# Side-chain changes in an antibody Fv modelled against a MaoC family dehydratase

The target was a MaoC family dehydratase from Halobacteria: MPRRHTLSRMVDYFEDIEVGVRRELGSYRMSDDEIKEFAEQYDPLPIHTDAELASRSRHEGVIASGFHTFAATNRIVTENFKSNLAVIAGLGIDDLRWYNPVRPEDTLTAEMEVLEKRTSESDPNRGIFRLDVTASNQDGDDVISFVDTGMVEVRETP

The starting antibody Fv was: VH: EVQLVQSGAEVKKPGESLKISCKGSGYKSPKQYMGWVRQMPGKGLEWMGDINLRLDFITYSEKFKVQVTISADKSISTAYLQWSSLKASDTAMYYCARNIKLSKGNLGLVIQYWGQGTLVTVSS VL: DIVMTQTPLSLSVTPGQPASISCRSSQSVLEGDTNTLLHWYLQKPGQSPQLLIYKVSNRFSGVPDRFSGSGSGTDFTLKISRVEAEDVGVYYCSQSLNGRYTFGQGTKVEIK

Computed backbone of the complex, before any changes:
Amino acid sequence: MPRRHTLSRMVDYFEDIEVGVRRELGSYRMSDDEIKEFAEQYDPLPIHTDAELASRSRHEGVIASGFHTFAATNRIVTENFKSNLAVIAGLGIDDLRWYNPVRPEDTLTAEMEVLEKRTSESDPNRGIFRLDVTASNQDGDDVISFVDTGMVEVRETP
Amino acid sequence: EVQLVQSGAEVKKPGESLKISCKGSGYKSPKQYMGWVRQMPGKGLEWMGDINLRLDFITYSEKFKVQVTISADKSISTAYLQWSSLKASDTAMYYCARNIKLSKGNLGLVIQYWGQGTLVTVSS
Amino acid sequence: DIVMTQTPLSLSVTPGQPASISCRSSQSVLEGDTNTLLHWYLQKPGQSPQLLIYKVSNRFSGVPDRFSGSGSGTDFTLKISRVEAEDVGVYYCSQSLNGRYTFGQGTKVEIK
């Protein structure tokens, strides 16, 4: 991963985004403690929080909340792509799907592809981009996919 | 277990249209790319472009983007390569190719599965 | 457009002897800090291409250990420690940066 610089100097803008770019972004390990802590706060089903009860479920053990899997995947995208952009805001998530469960100590690897960029019709100093994002576990099994739409600053031009 | 089966060889005349196909099986990933690679007689490999089957998102090599059309029918896991008007210079072997995540250190950016090839001959 | 240049374009090798193929990219093929997206394929006579080496030095499943890849920056090498009759064919280096693939011209390896 390129070393991060101060945002004022190394930030990319709308113009620097290239449609069709496809990249592996990086990885994140989903620890047992994090899975239970997240679920206790945001998705407190026993299959996410209680090892004994989860062991009797169809999953035969604790699995991460799907919302946690989404948040962890977004963290990878943020650290490896969005944090290098002059991002204004997130606009939406489309086609969010979960495929396989995430288990304690799984490592997620995210990939992305830039699907589209366009300038805002209402404000020419703002751009919109859309990303296809997928993540898979250490065995190559897909766990999540979604389309991420965000807003980015246009670089001021002469 | 992943298989890419291409349509059969074609003999055509200049000016005719053509659509060849590649059917994939044995892998079910949400991020599925089906690509096309040209090999002219006695020459090397040239990537033409690919399609993301989940989203119907197409990427072309600059060289080929006005020469061919890539499309798919994901209901039957099939990608297509199409010419509206063939030229003699289109005579080549055409491979479909698929990027699939590799075990450990997964990347969807390595071509690891290739179809058997479709020979297209365009002659007067 | 990243141009991949192979040398030599043809090799004749005595069975059991080593072979070495060089590949140079016109610009970096590094993704992030760690992913050098340089790969090697073999196309045996009458067959489709097959993956040999991915990301510079990783042998694909089923590829014999006599095949090895190395390199950094823009200069890469495929070595065959002892060429066997089944190794005959055309070897291609390839890059896949940003999902836009280019191939070298190919190196034809023959047994003499």
């Amino acid at each position: 991963m390129p070393r991060r610089h101060t945002l004022s100097r190394m930030v990319d803008y709308f113009e620097d985004i290239e449609v069709g770019v496809r990249r592996e972004l990086g990885s994140y390990r989903m620890s047992d403690d994090e899975i239970k802590e997240f679920a206790e706060q945001y998705d407190p089903l026993p299959i996410h929080t209680d090892a004994e009860l989860a062991s009797r479920s169809r999953h035969e053990g604790v699995i991460a909340s799907g919302f946690h899997t989404f948040a962890a995947t977004n963290r990878i995208v943020t650290e490896n792509f969005k944090s290098n952009l002059a991002v204004i805001a997130g606009l939406g998530i489309d086609d969010l799907r979960w495929y396989n469960p995430v288990r304690p100590e799984d490592t997620l690897t995210a990939e992305m592809e830039v699907l589209e960029k366009r300038t805002s019709e209402s404000d020419p100093n703002r751009g919109i981009f859309r990303l296809d994002v997928t993540a898979s576990n250490q065995d190559g099994d897909d766990v999540i996919s979604f389309v991420d739409t965000g807003m980015v600053e246009v670089r001021e031009t002469p | 277990e992943v298989q890419l089966v291409q349509s059969g060889a074609e003999v055509k005349k200049p000016g005719e249209s053509l659509k060849i196909s590649c059917k994939g099986s044995g892998y079910k990933s949400p991020k599925q790319y089906m690509g096309w690679v040209r090999q002219m007689p006695g020459k090397g490999l040239e990537w033409m472009g690919d399609i993301n089957l989940r989203l119907d998102f197409i990427t072309y090599s600059e060289k080929f983007k006005v020469q061919v059309t890539i499309s798919a029918d994901k209901s039957i896991s099939t990608a297509y390569l199409q010419w509206s008007s063939l030229k003699a210079s289109d005579t080549a072997m055409y491979y479909c190719a698929r990027n699939i995540k590799l075990s450990k250190g997964n990347l969807g950016l390595v071509i690891q599965y290739w179809g058997q090839g479709t020979l297209v001959t365009v002659s007067s | 457009d990243i141009v991949m240049t192979q040398t030599p374009l043809s090799l004749s090798v005595t069975p059991g002897q080593p072979a070495s193929i060089s590949c140079r990219s016109s610009q970096s093929v590094l993704e992030g800090d760690t992913n050098t997206l340089l790969h090697w394929y073999l196309q045996k006579p009458g067959q489709s291409p097959q993956l040999l080496i991915y990301k510079v030095s990783n042998r694909f499943s089923g590829v014999p250990d006599r095949f090895s890849g190395s390199g950094s920056g823009t200069d890469f090498t495929l070595k065959i420690s002892r060429v066997e009759a089944e190794d005959v064919g055309v070897y291609y280096c390839s890059q896949s940066l940003n999902g836009r693939y280019t191939f070298g011209q190919g190196t034809k390896v023959e047994i003499k």

All complexes described here were modelled, and the binding outcomes were predicted from them rather than measured.

## The heavy-chain loops CDR-H1 and CDR-H2

The first variant carried H:L55R in CDR-H2, and its predicted affinity was much higher than that of the starting design. (H: and L: mark the heavy and light chains, each numbered sequentially; target residues have no prefix.) The leucine had rested against L115, D132 and V147. Arginine kept those contacts and added salt bridges to D95 and D132, while neighbouring H:R54 traded its salt bridge with D132 for one with D142 and settled against Y99. A long aliphatic stem with a positive tip probably suited this mixture of hydrophobic and acidic residues. The variant became the running best.

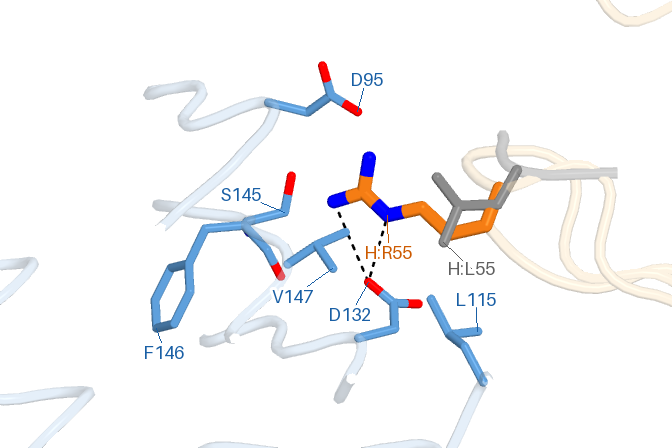
H:L55R near D95, L115, D132 and V147, with the old side chain in gray, the new one in orange and target residues in blue. Throughout, dashed lines are the polar contacts of just the one model drawn; a bond that most other predictions lack is treated as absent in the text.

In CDR-H1, H:K31R left predicted affinity about the same. Neither the lysine in the running best nor its replacement held a lasting contact with the target, and the change was not kept.

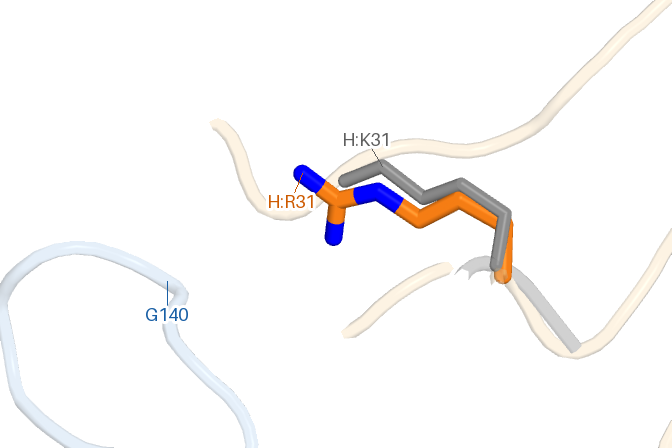
H:K31R, shown with target residue G140.

The adjacent change H:P30I was level with the running best by the score. Proline had only grazed D142, whereas isoleucine lay against Y99, T134 and D142 and hydrogen-bonded to D142 through its backbone. H:S29 and H:K31 also gained contacts, but H:R54 returned to D132 and gave up Y99, T134 and D142. Gains and losses may have cancelled, and proline was retained.

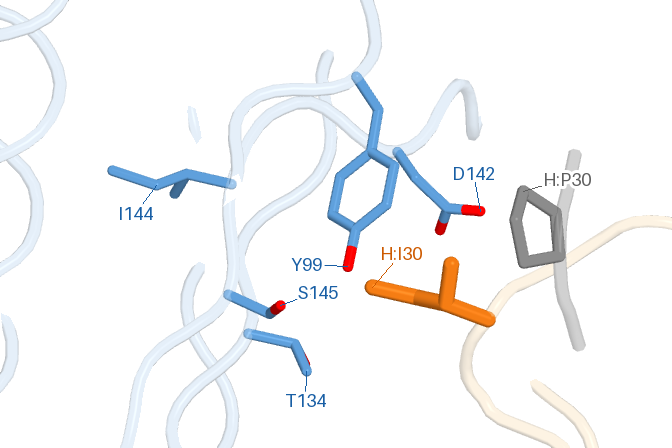
H:P30I with target residues Y99, T134 and D142.

H:R55Y was predicted to diminish binding sharply. It removed the arginine that bridged D95 and D132, and the variant could not be placed reliably on the target, so the tyrosine's contacts were unknown. Loss of the positive charge was a plausible cause, consistent with the poorer showing of leucine. Arginine stayed.

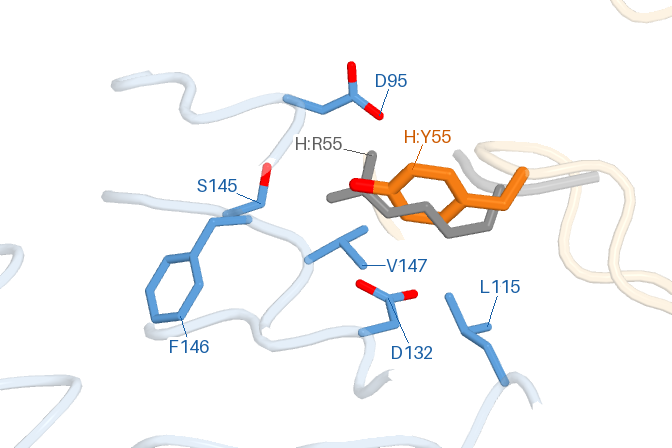
H:R55Y with target residues D95, L115, D132 and V147.

## The strands bearing R22, E24 and E113

A variant combining H:Y33L, H:G108S and L:G99P was inferior to the running best by the score. H:Y33 had both leaned on and hydrogen-bonded to R22 and E113; leucine kept only the packing against R22. In place of glycines that scarcely met the target, H:S108 hydrogen-bonded to E111 and L:P99 lay against E18, G20 and V21. Elsewhere, packing against Y99, E24 and V21 was lost, and H:D50 came close to the similarly charged E113. The missing tyrosine bonds may have mattered, but no change was isolated, and none was kept.

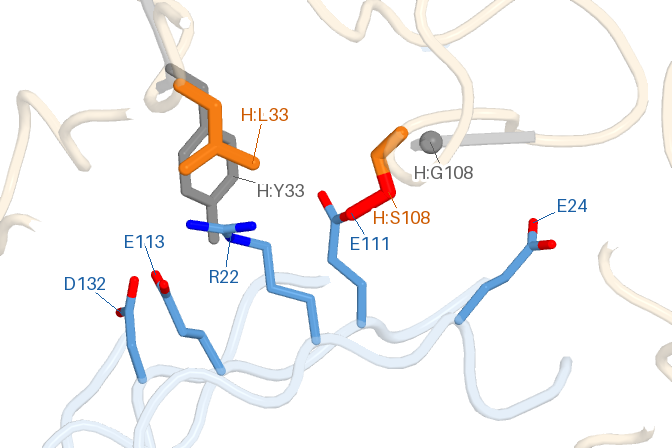
H:Y33L and H:G108S with target residues R22, E24, E111 and E113.

Predicted affinity hardly moved with H:G105H in CDR-H3. Glycine had brushed E24, and histidine found no stable partner, although L:N35 gained a hydrogen bond to E24. The running best was unchanged.

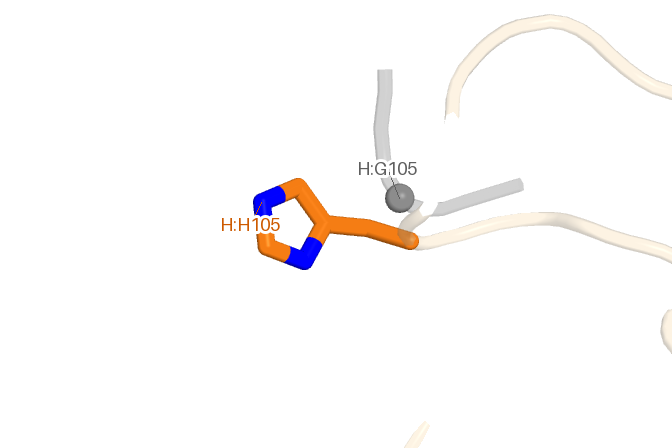
H:G105H, with no target residue near enough to be drawn.

Together, H:N52M, H:G108V and L:G99E gave a far lower predicted affinity and were discarded. H:N52 had hydrogen-bonded to E113 and D132, while the glycines had lightly touched E24 and R22, respectively. The new complex was too uncertain for contacts to be assigned. Methionine lacks asparagine's hydrogen-bonding amide, which offered one explanation, but either glycine replacement could also have contributed.

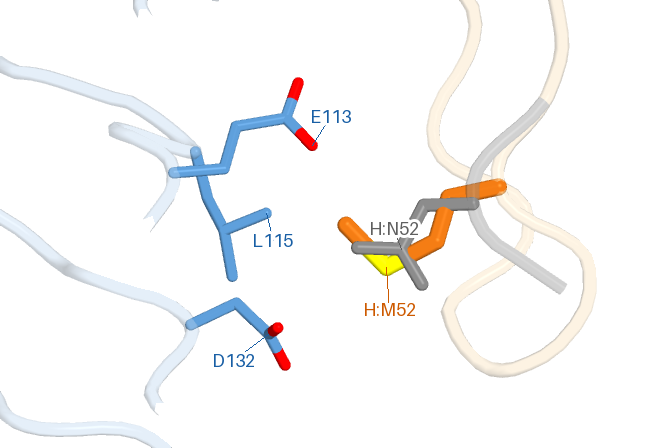
H:N52M with target residues E113, L115 and D132.

The combination of H:N106H, H:G108H and L:N98G was predicted neither to boost nor to diminish binding appreciably. Position H:106 remained at the fringe of E24, while H:H108 reached E111 with packing and a hydrogen bond that glycine had lacked. L:G98 lost the packing against V21 but preserved the backbone hydrogen bond to R22, which required no side chain. H:K101 also lost its contact with S136. These changes were not carried forward.

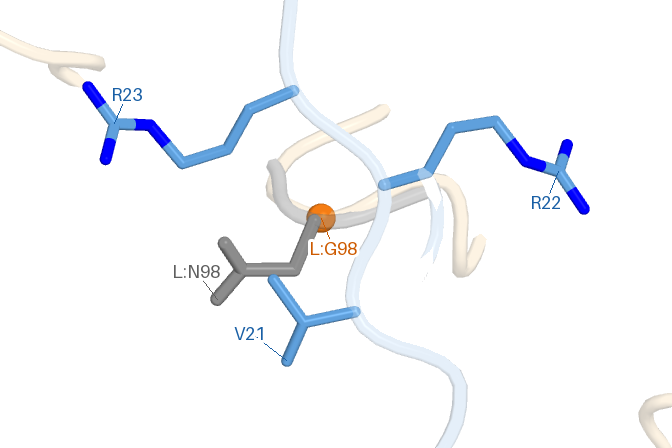
L:N98G with target residues V21, R22 and R23.

With L:L37Y in CDR-L1, predicted affinity was higher. Leucine had made no persistent contact, whereas tyrosine hydrogen-bonded to E24. Nearby, L:E31 left E24 and formed a salt bridge with R23. The benefit probably came from this better pairing, with a hydroxyl donor at the target's glutamate and the binder's glutamate at an arginine. This variant became the running best.

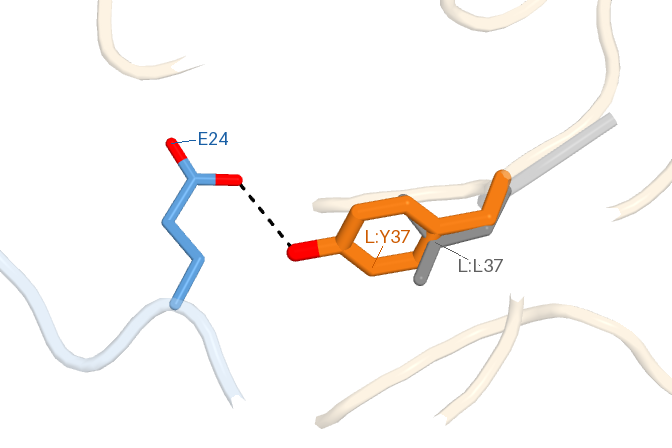
L:L37Y with target residue E24.

H:L109G in CDR-H3 was predicted to diminish binding. Leucine had lain against R22, and glycine offered no steady contact in its place. The long side chain of R22 apparently benefited from a nonpolar neighbour, although added loop flexibility may also have played a part. Leucine was retained.

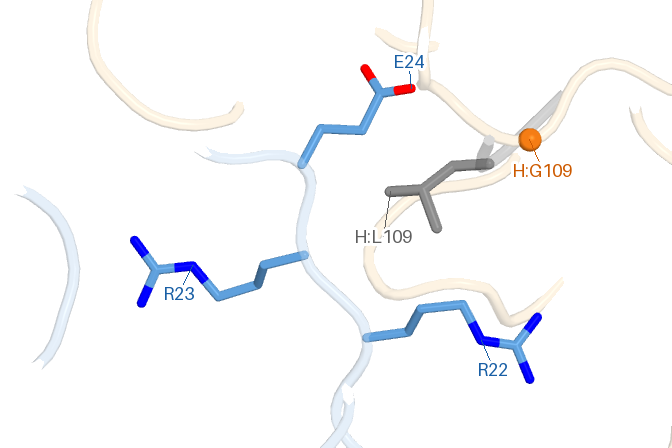
H:L109G with target residues R22, R23 and E24.

## The acidic patch at D95 and D132

The variant carrying H:S29T, H:R55N and L:Y101R was far inferior by the score and was set aside. H:S29 and L:Y101 had made only glancing contacts with D142 and R22, respectively, whereas H:R55 had bridged D95 and D132. No dependable arrangement of the new complex emerged. The short, neutral asparagine was the likeliest cause given the earlier results at H:55, though the other changes could not be excluded.

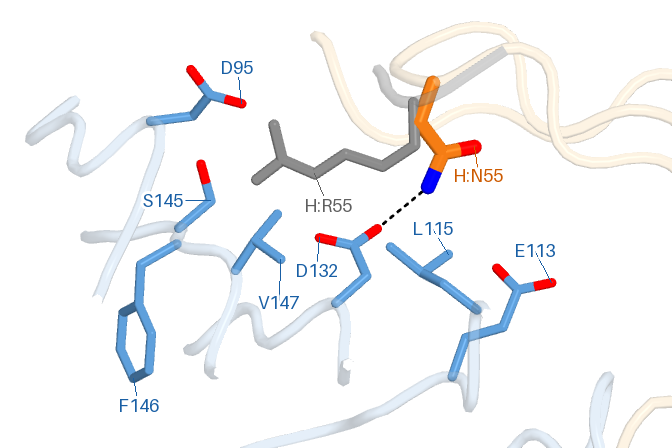
H:R55N with target residues D95, L115, D132 and V147.

## CDR-H3, CDR-L3 and their surroundings

Within CDR-H3, H:I100N, H:L102N and H:K104S were jointly predicted to boost binding. H:L102 had skimmed Q138, D139 and G140; asparagine instead hydrogen-bonded to E24, rested on T109 and bonded to S136 through its backbone. Position H:100 still had no stable contact, H:104 stayed marginal to Q138, and H:K101 lost its packing against S136. The polar contacts of H:N102 suggested an explanation, but the gain could be assigned only to the whole set, which entered the running best.

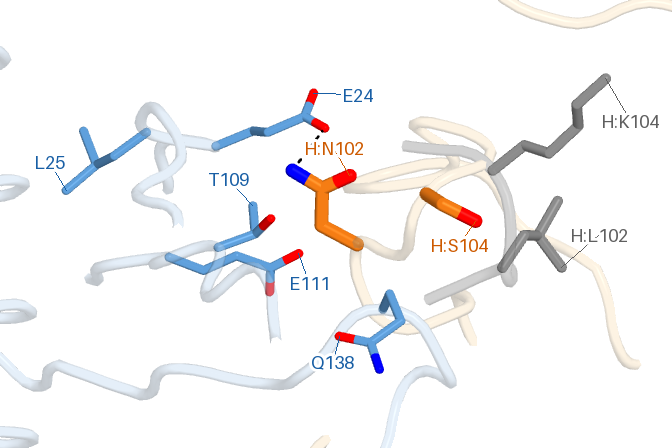
H:L102N and H:K104S with E24, T109 and Q138, the previous binder superimposed on the new pose.

By the score, H:N106G was neither superior nor inferior. Asparagine had only just reached E24 and glycine made no lasting contact, so little seemed to depend on this side chain. The change was not adopted.

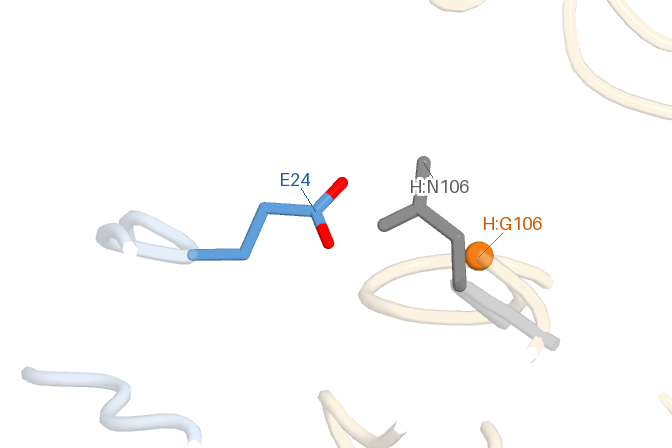
H:N106G with target residue E24.

Predicted affinity was much lower after L:G99Y in CDR-L3. Where glycine had grazed R22, tyrosine pressed against it and hydrogen-bonded to E111, and L:R100 gained a bond to the G20 backbone. However, packing was lost between H:L109 and R22, L:N98 and V21, and H:R54 and S145. The bulky ring may have displaced more useful contacts. The proline and glutamate variants were consistent with a need for glycine here, although both included other changes. Glycine stayed.

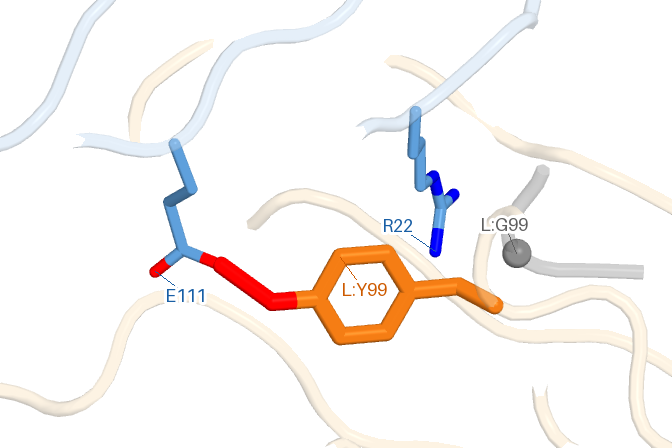
L:G99Y with target residues R22 and E111.

A variant with H:S29H, H:N99W and H:S104L was inferior by the score. The original residues had all touched the target only lightly. Histidine now packed against and hydrogen-bonded to D141, tryptophan lay against R22, and leucine lost serine's faint contact with Q138. These contacts did not explain the decline, and the changes were dropped.

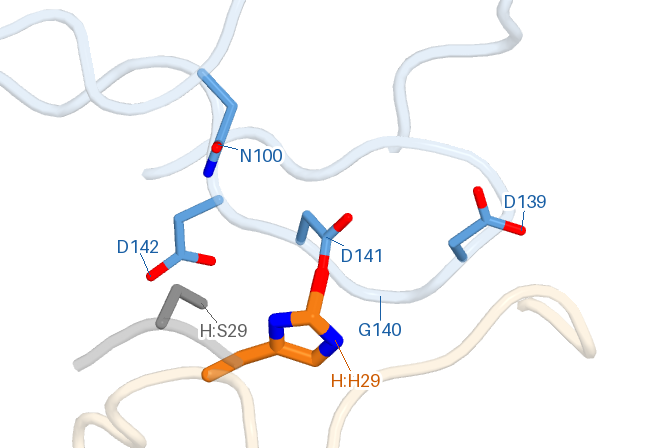
H:S29H with target residues N100, D141 and D142.

## The interface as a whole

The best design overall carried H:L55R, H:I100N, H:L102N, H:K104S and L:L37Y. Its predicted affinity was far higher than that of the starting Fv, and its interface was modelled with confidence.

Its sequence was: VH: EVQLVQSGAEVKKPGESLKISCKGSGYKSPKQYMGWVRQMPGKGLEWMGDINLRRDFITYSEKFKVQVTISADKSISTAYLQWSSLKASDTAMYYCARNNKNSSGNLGLVIQYWGQGTLVTVSS VL: DIVMTQTPLSLSVTPGQPASISCRSSQSVLEGDTNTYLHWYLQKPGQSPQLLIYKVSNRFSGVPDRFSGSGSGTDFTLKISRVEAEDVGVYYCSQSLNGRYTFGQGTKVEIK

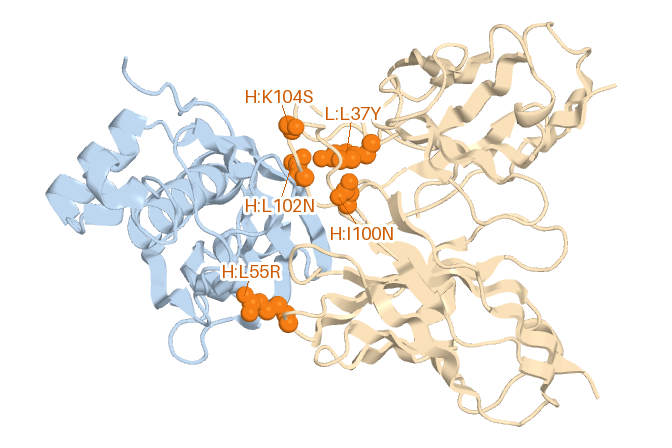
The whole final complex, with the target in pale blue, the binder in pale orange and side chains that differ from the start as orange spheres.

The predictions favored a binder that met this target's acidic residues with positive charges and hydrogen-bond donors. The clearest preference was for arginine at H:55, spanning D95 and D132 while resting on L115 and V147. Around it in the final model, H:R54 and H:K101 paired with D142, the amide of H:N52 bonded to E113 and D132, and H:F57 supplied aromatic packing. E24 was served by tyrosine at L:37, together with H:N102 in a more polar CDR-H3 and a salt bridge from L:K55.

The target's basic residues took different partners. R22 was held by acidic H:D50, aromatic H:Y33 and aliphatic H:L109, while R23 paired with L:E31. The predictions argued against neutral replacements at H:55, removal of the H:109 side chain and bulk at L:99, and less directly against losing the hydrogen bonds of H:Y33 and H:N52. Changes at H:30, H:31, H:105 and H:106 made little difference, and added contacts alone did not ensure a higher predicted affinity, particularly when they disturbed the packing around R22.